# Nanobody variants against the apoptosis regulator BAX-like

The target was the apoptosis regulator BAX-like from Acipenseroidei, possibly a single domain of it.

Target sequence: MADFSKSSDKNDVGAVGGEAADSVDERINEQAAFVLRGYIVQAAHEDDPDVLLSQEDLGGSQSESQDPEVKEIVRNLIQIGDELNRNAELQYLIDHIQLESADLFYVVAERIFENGINWGRVVALFHFAYKLIYKAVTTNCRDIVRKIMGWALNFFRRHVSQWIREQGGWETVQYYFQNLRWHNVAIFVAGVLTGALAYWKMT

Starting nanobody (VHH), numbered sequentially rather than by an antibody scheme: QLQLVESGGGLVQAGGSLRLSCTASGSSDGMGWFRQGPGKEREFVAYIDFYSGKTYYADSVKGRFTISRDNAKNTLYLQMNSLKSEDTAVYYCAAPNPEDFGASFVWGKGTRVTVSS

Backbone model:
């Protein structure tokens, strides 16, 4: 803490109402990081048990994996991921993506959310990040893994987190999926991802 | 297209009871209640899956609130008993949005419940 640039520090932001909003936003974004890392670790383990990937590899800590609320959210989202892995067109498009830069990630992410935000599109973002990280790990490009995590969480913070807050937070996601609607959501997610990847490939 | 209209809110004494209603303009696979208290974010209250009949409740309302449906009237109810001051909120009806296959909710306009102590 030897930096003299404290005049523009963060403790000036969000006085009365703003402090409450900043605090809620920080919690939503922290939960997003826990959920995304948990999703990727669980998905990788189920898809390829020989791949060793931990929360720490993704910039987190092992202790976050013990939160029962995060575990339940991840369990619900993984059901969608399992269905997406059965979609041959989606797998073909993902297999033909080159890991080049943040530009690829943000173009696809913007397309995923072009027509608004819903839980299916949030899962589409998370699954896309997972597939890129899985590809990075299995092609010995592990140095890009934390960059991909950063791109995904940065996009989420800027474009998605407010919507999550408006839905009542991360804890509401389980009620979208508890009635077996995950199959319908998975079909929706596959269409969104396929369209976003196909759009990128054409342009 | 799907529209939800809540009713039944009002002022009630702590320890009292109130029943909220929500009428849907079309069919849905489930419906539920959320609430937003003063200075708080919207939070889950209760949900019922019409296909399975399963009900879900937030821990803060279990044993005090009961969600139910009248199929003949296409109406969702929330029976609220043993009300506390912390139950003061705008209560919103919610249902899966058919336009995105349930990936979001359609929301009602809300009905205000005030619990005086």
């Amino acid at each position: 803490m030897a930096d003299f640039s404290k005049s523009s520090d963060k403790n000036d932001v969000g006085a009365v109402g703003g402090e409450a909003a900043d605090s809620v936003d920080e919690r939503i974004n922290e939960q997003a990081a826990f959920v995304l890392r948990g999703y990727i670790v669980q998905a990788a383990h189920e898809d390829d048990p020989d791949v060793l990937l931990s929360q720490e590899d993704l910039g987190g800590s092992q202790s976050e994996s013990q939160d029962p609320e995060v575990k339940e959210i991840v369990r619900n989202l993984i059901q969608i991921g399992d269905e997406l892995n059965r979609n041959a067109e989606l797998q073909y498009l993902i297999d033909h993506i080159q890991l080049e830069s943040a530009d690829l990630f943000y173009v696809v992410a913007e397309r995923i959310f072009e027509n608004g935000i819903n839980w299916g599109r949030v899962v589409a973002l998370f699954h896309f990040a997972y597939k890129l990280i899985y590809k990075a790990v299995t092609t010995n490009c592990r140095d890009i893994v934390r960059k991909i995590m950063g791109w995904a969480l940065n996009f989420f913070r800027r474009h998605v987190s407010q919507w999550i807050r408006e839905q009542g937070g991360w804890e509401t996601v389980q009620y979208y999926f508890q009635n077996l609607r995950w199959h319908n959501v998975a079909i929706f997610v596959a269409g969104v991802l396929t369209g976003a990847l196909a759009y990128w490939k054409m342009t | 297209q799907l529209q939800l209209v809540e009713s039944g809110g009002g002022l009630v004494q702590a320890g009292g009871s109130l029943r909220l209603s929500c009428t849907a303009s079309g069919s849905s696979d489930g419906m539920g209640w959320f609430r937003q208290g003063p200075g708080k974010e919207r939070e889950f209250v209760a949900y019922i899956d019409f296909y399975s009949g399963k009900t879900y409740y937030a821990d803060s309302v279990k044993g005090r609130f009961t969600i139910s449906r009248d199929n003949a009237k296409n109406t969702l109810y929330l029976q609220m008993n043993s009300l506390k001051s912390e139950d003061t909120a705008v209560y919103y009806c919610a249902a899966p949005n058919p336009e995105d296959f349930g990936a979001s909710f359609v929301w009602g306009k809300g009905t205000r419940v005030t619990v005086s102590s």

All structures and changes in binding below were predicted by a computational model, not measured.

## Trial 1: F101P and F105L

Binder Phe101, which rested against target Phe188, became proline, and binder Phe105, which lay against target Tyr176, became leucine. Predicted affinity decreased sharply from that of the starting design, which served as the reference. The nanobody could no longer be placed with confidence. Two aromatic contacts had been altered at once, so neither mutation could be blamed on this evidence alone.

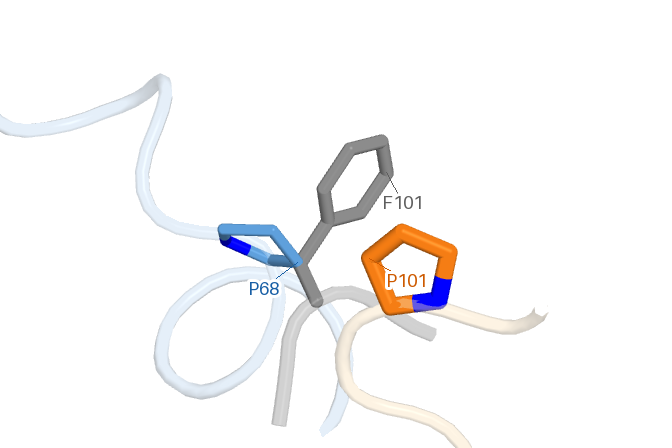
F101P near target Pro68, with the old binder laid onto the new pose, the old side chain gray, the new one orange and the target blue. Here and below, any dashes link polar atoms that lie close in one sampled model; the text counts only contacts that most of the models share.

## Trial 2: F105L

Leucine alone replaced binder Phe105, the partner of target Tyr176. The variant ranked far worse than the reference. No reliable pose emerged, so this mutation was enough to disrupt the modelled complex. Leucine is hydrophobic, but probably could not reproduce the broad contact of a flat ring.

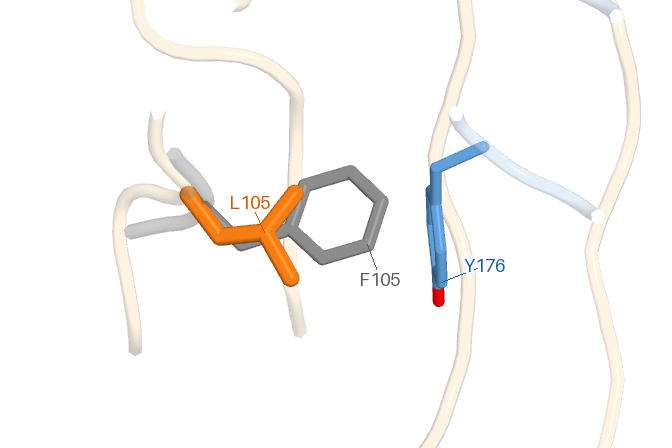
F105L beside target Tyr176.

## Trial 3: Y56M and D100G

Binder Tyr56, which touched target Gln178, became methionine. Binder Asp100, which hydrogen-bonded to target Asn118 and also met Phe188, became glycine. The pair was predicted to destabilize the complex greatly, and its geometry became uncertain. Loss of the aspartate's hydrogen bond may have contributed, though the two effects were not separated.

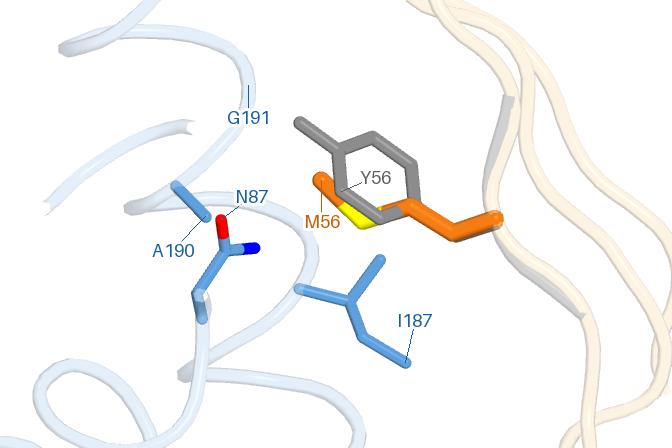
Y56M with target Asn87, Ile187, Ala190 and Gly191, the old binder overlaid on the new pose.

## Trial 4: D49H

Histidine replaced binder Asp49, which only grazed target Asn179. Predicted affinity was much lower, and no trustworthy pose was found. The faint original contact did not explain so large a drop, although a bulky ring may have been hard to accommodate here.

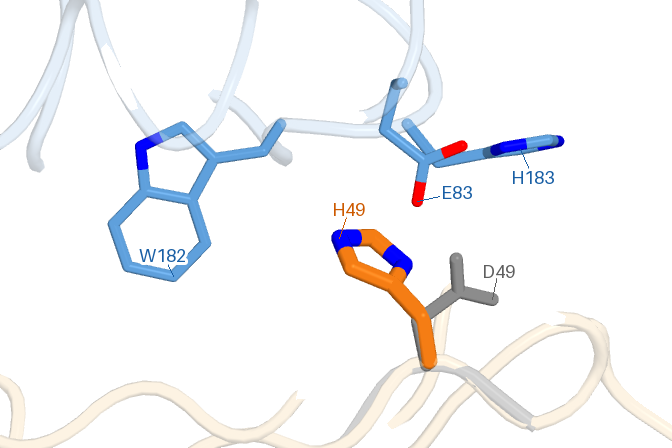
D49H with target Glu83, Trp182 and His183, the old binder overlaid on the new pose.

## Trial 5: Y56Q and G102F

Binder Tyr56, next to target Gln178, became glutamine, and binder Gly102, in marginal contact with target Tyr176 and Arg181, became phenylalanine. Together they were expected to hurt binding badly. The model gave no dependable arrangement. Either removing the tyrosine ring or crowding the loop at the glycine could have been responsible.

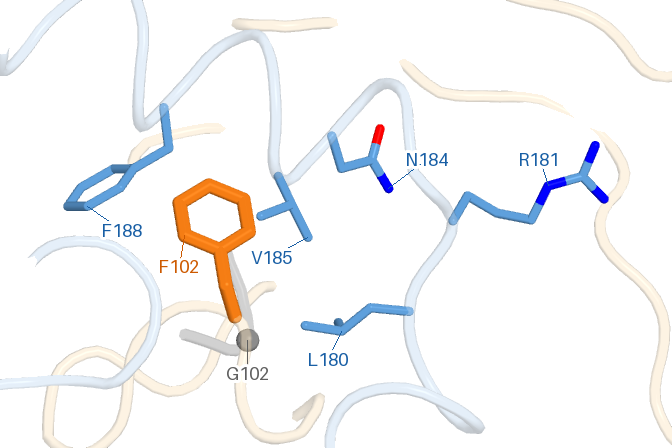
G102F among target Leu180, Arg181, Asn184, Val185 and Phe188.

## Trial 6: Y47Q

Binder Tyr47, hydrogen-bonded to target Asn179, was changed to glutamine. The variant ranked about level with the reference, which was kept. The nanobody adopted a different pose, in which Gln47 hydrogen-bonded to target Asn154, so the tie said little about the value of the original bond.

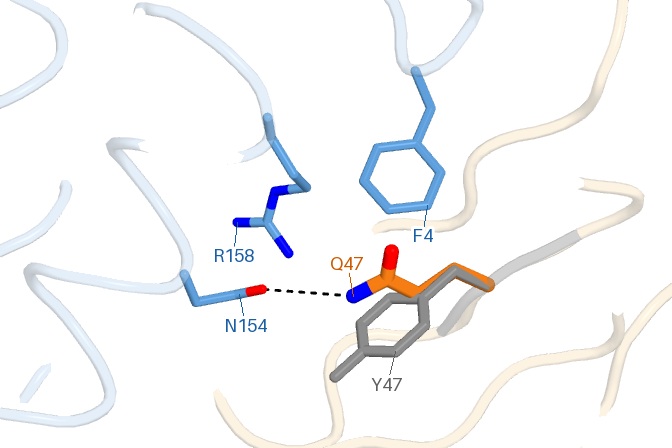
Y47Q with target Phe4, Asn154 and Arg158, the old binder overlaid on the new pose.

## Trial 7: F105W

Binder Phe105, against target Tyr176, was enlarged to tryptophan. Predicted affinity decreased. With the pose uncertain, no new contacts could be assigned. Aromatic character was apparently not sufficient, and the double ring may have been too large for the site.

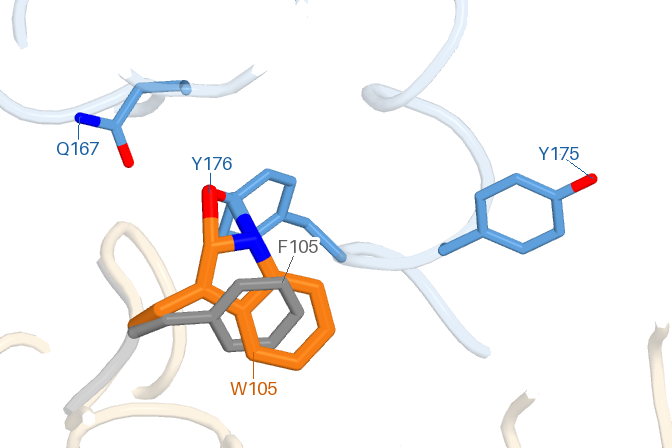
F105W with target Gln167, Tyr175 and Tyr176.

## Trial 8: A103G

Glycine replaced binder Ala103, which touched target Asn118 and shared a backbone hydrogen bond with target Trp119. Predicted affinity increased greatly, and this variant became the reference.

Gly103 kept the bond to Trp119 and added one from its backbone to target Tyr176. The pose shifted: binder Tyr47 settled against target Tyr175, binder Pro96 met target Tyr176, and binder Asp49 hydrogen-bonded to target Asn179, while binder Asp100 left target Phe188. Removing the methyl group probably gave the loop the room or backbone freedom to seat more closely.

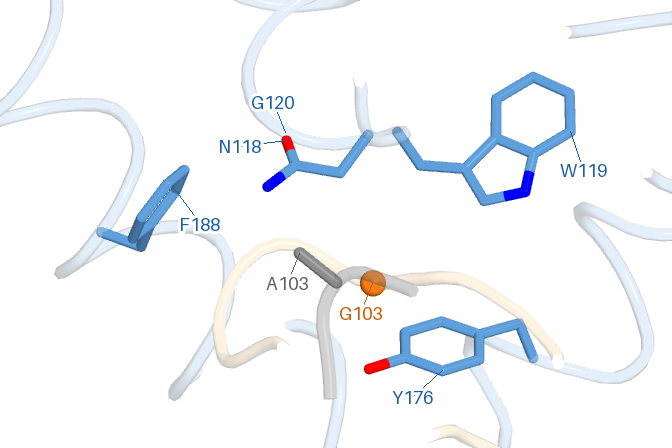
A103G with target Asn118, Trp119, Gly120, Tyr176 and Phe188.

## Trial 9: F105Y

With A103G carried forward, binder Phe105 was changed to tyrosine. The phenylalanine had lain against target Thr172 and Tyr176, its backbone hydrogen-bonded to target Gln167. The variant ranked worse than the new reference. Tyr105 kept both packing partners and bonded to the backbone of Thr172, but the Gln167 bond was absent. The new bond may not have repaid the cost of fitting a polar hydroxyl into the site.

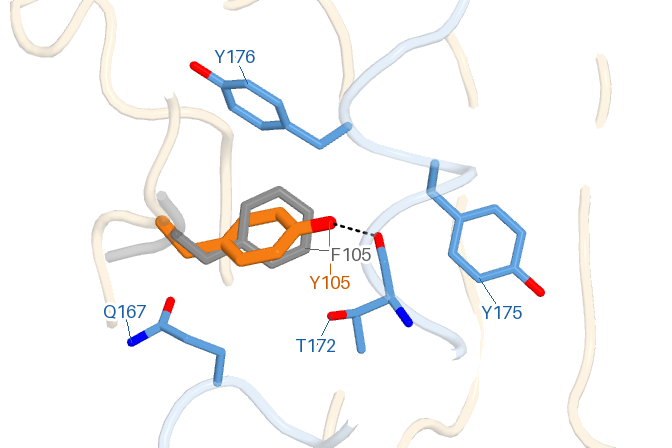
F105Y with target Gln167, Thr172, Tyr175 and Tyr176.

## Trial 10: Y51D and F101G

Binder Tyr51, which had no consistent target contact, became aspartate, and binder Phe101, against target Phe188, became glycine. Predicted affinity was far lower.

Asp51 formed a salt bridge with target Arg181, while Gly101 merely brushed target Asn184 and Val185. The shifted pose gained some contacts, including binder Asp100 with Phe188, but lost others, including binder Tyr47 with target Tyr175 and the hydrogen bond from binder Asp49 to target Asn179. Loss of nonpolar surface at position 101 was a plausible cause, though Y51D could not be excluded.

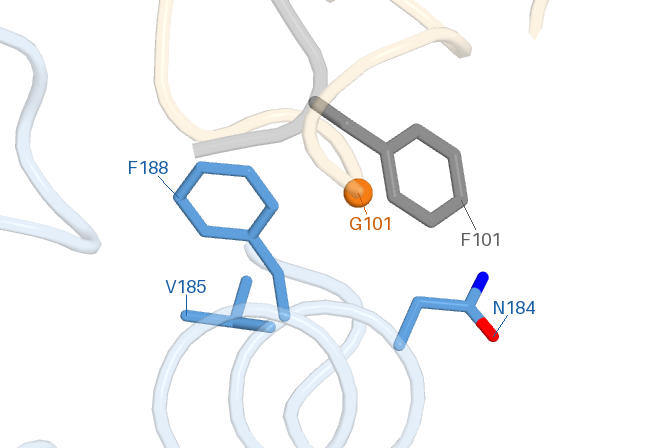
F101G with target Asn184, Val185 and Phe188.

## Trial 11: D100K

Lysine replaced binder Asp100, which sat against target Asn118 and hydrogen-bonded to it. This was predicted to destabilize the complex severely. No convincing pose remained. A long, positive side chain presumably could not stand in for a short hydrogen-bond acceptor beside the asparagine.

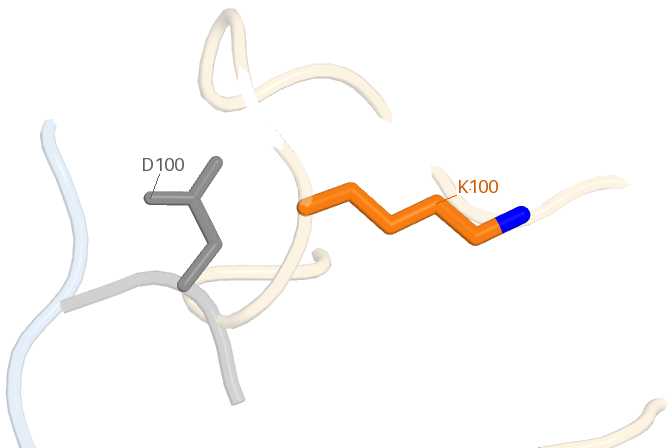
D100K, the old binder overlaid on the new pose, with no target residue close enough to draw.

## Trial 12: F105M

Binder Phe105, in contact with target Gln167, Thr172 and Tyr176, became methionine. The mutation was expected to hurt binding. Met105 retained the backbone bond to Gln167 and the contact with Tyr176, but lost Thr172. A flexible chain seemed to fill this site less completely than the phenyl ring.

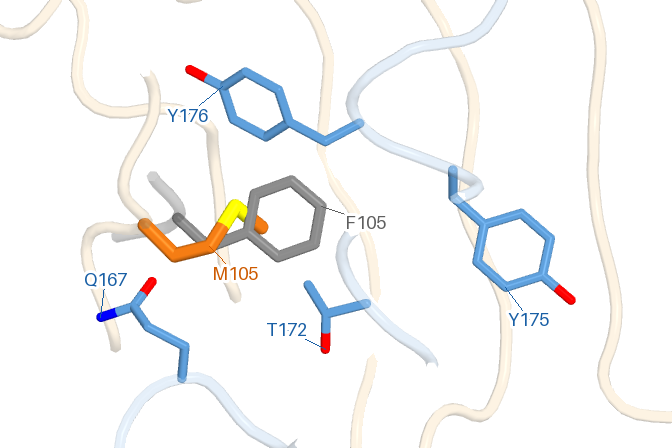
F105M with target Gln167, Thr172, Tyr175 and Tyr176.

## Trial 13: Y47F

Binder Tyr47, which leaned on target Tyr175, lost its hydroxyl to become phenylalanine. Predicted affinity was essentially unchanged, and the reference stood. Phe47 made only glancing contact with Tyr175, suggesting that neither the hydroxyl nor tight packing here contributed much.

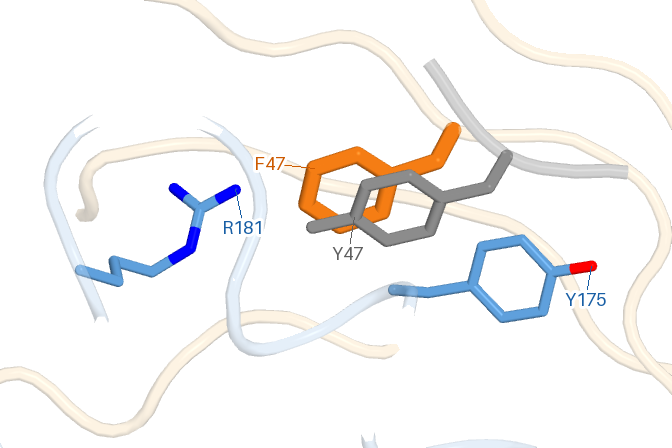
Y47F with target Tyr175 and Arg181.

## Trial 14: D100W and G102Q

Binder Asp100, hydrogen-bonded to target Asn118, became tryptophan. Binder Gly102, joined backbone to backbone with target Gly120, became glutamine. The variant ranked far worse and could not be positioned reliably. Added bulk may have kept the loop from the target backbone, but neither mutation was tested alone.

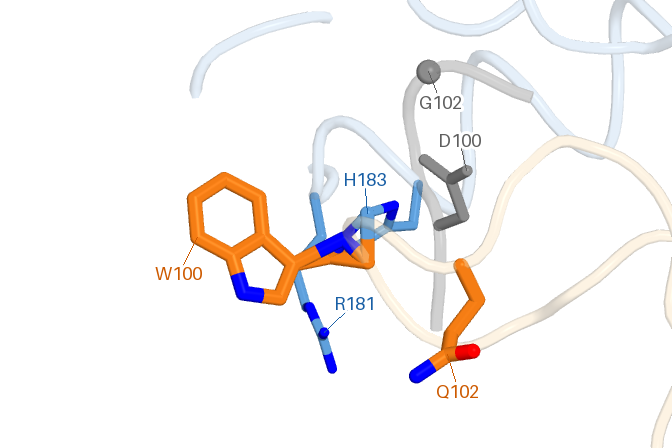
D100W and G102Q with target Arg181 and His183, the old binder overlaid on the new pose.

## Trial 15: D49N and F101P

Binder Asp49, hydrogen-bonded to target Asn179, became asparagine, and binder Phe101, against target Phe188, became proline. Predicted affinity was higher, and both mutations entered the reference.

Asn49 hydrogen-bonded to both target Gln178 and Asn179, and Pro101 preserved the Phe188 contact. Elsewhere, binder Asp29 gained a hydrogen bond to Asn179, binder Glu41 formed a salt bridge with target Arg27, and binder Arg42 reached target Gly168. An amide can both donate and accept hydrogen bonds, which may suit this polar patch, while proline may stiffen the loop and still offer nonpolar surface. The gain could not be assigned to either alone.

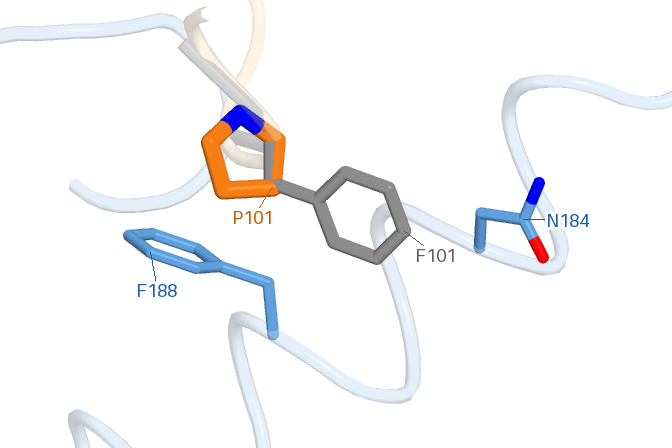
F101P with target Asn184 and Phe188.

## The design with D49N, F101P and A103G

The best design overall carried these three mutations. It ranked far better than the start, and its interface was predicted with confidence.

Final sequence: QLQLVESGGGLVQAGGSLRLSCTASGSSDGMGWFRQGPGKEREFVAYINFYSGKTYYADSVKGRFTISRDNAKNTLYLQMNSLKSEDTAVYYCAAPNPEDPGGSFVWGKGTRVTVSS

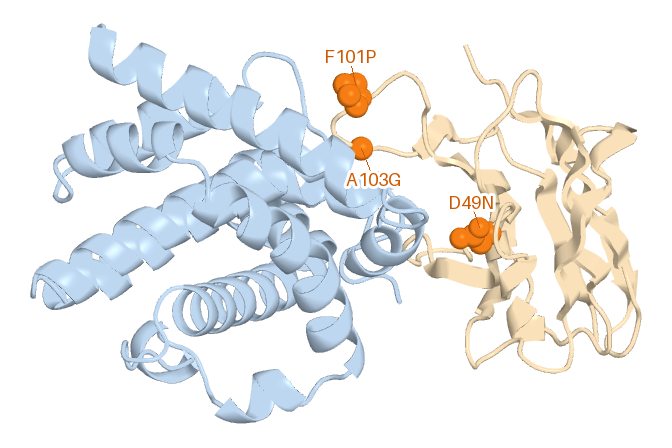
The whole final complex, with the target pale blue, the binder pale orange and the side chains that differ from the start as orange spheres.

## What the predictions favor against this target

The predictions favored a compact binder loop that hydrogen-bonded to target Asn118, Trp119 and Gly120, using aspartate at binder position 100 and glycines at 102 and 103. The evidence for glycine was clearest at 103, since 102 changed only in pairs. At binder position 101, proline or phenylalanine supplied a nonpolar ring for target Phe188. At 105, phenylalanine lay against target Thr172, Tyr175 and Tyr176 and outranked every replacement tried.

Near target Gln178 and Asn179, the best design used a small polar side chain, asparagine, at binder position 49 and retained Tyr56, which was never varied alone. Binder Asp29 and Glu41 paired with target Arg181 and Arg27, though their importance went untested. Binder position 47 was tolerant.

The predictions argued against histidine at binder position 49, lysine at 100, and leucine, methionine, tyrosine or tryptophan at 105. Less certainly, paired mutations also disfavored glycine at 100 or 101 and added bulk at 100 or 102.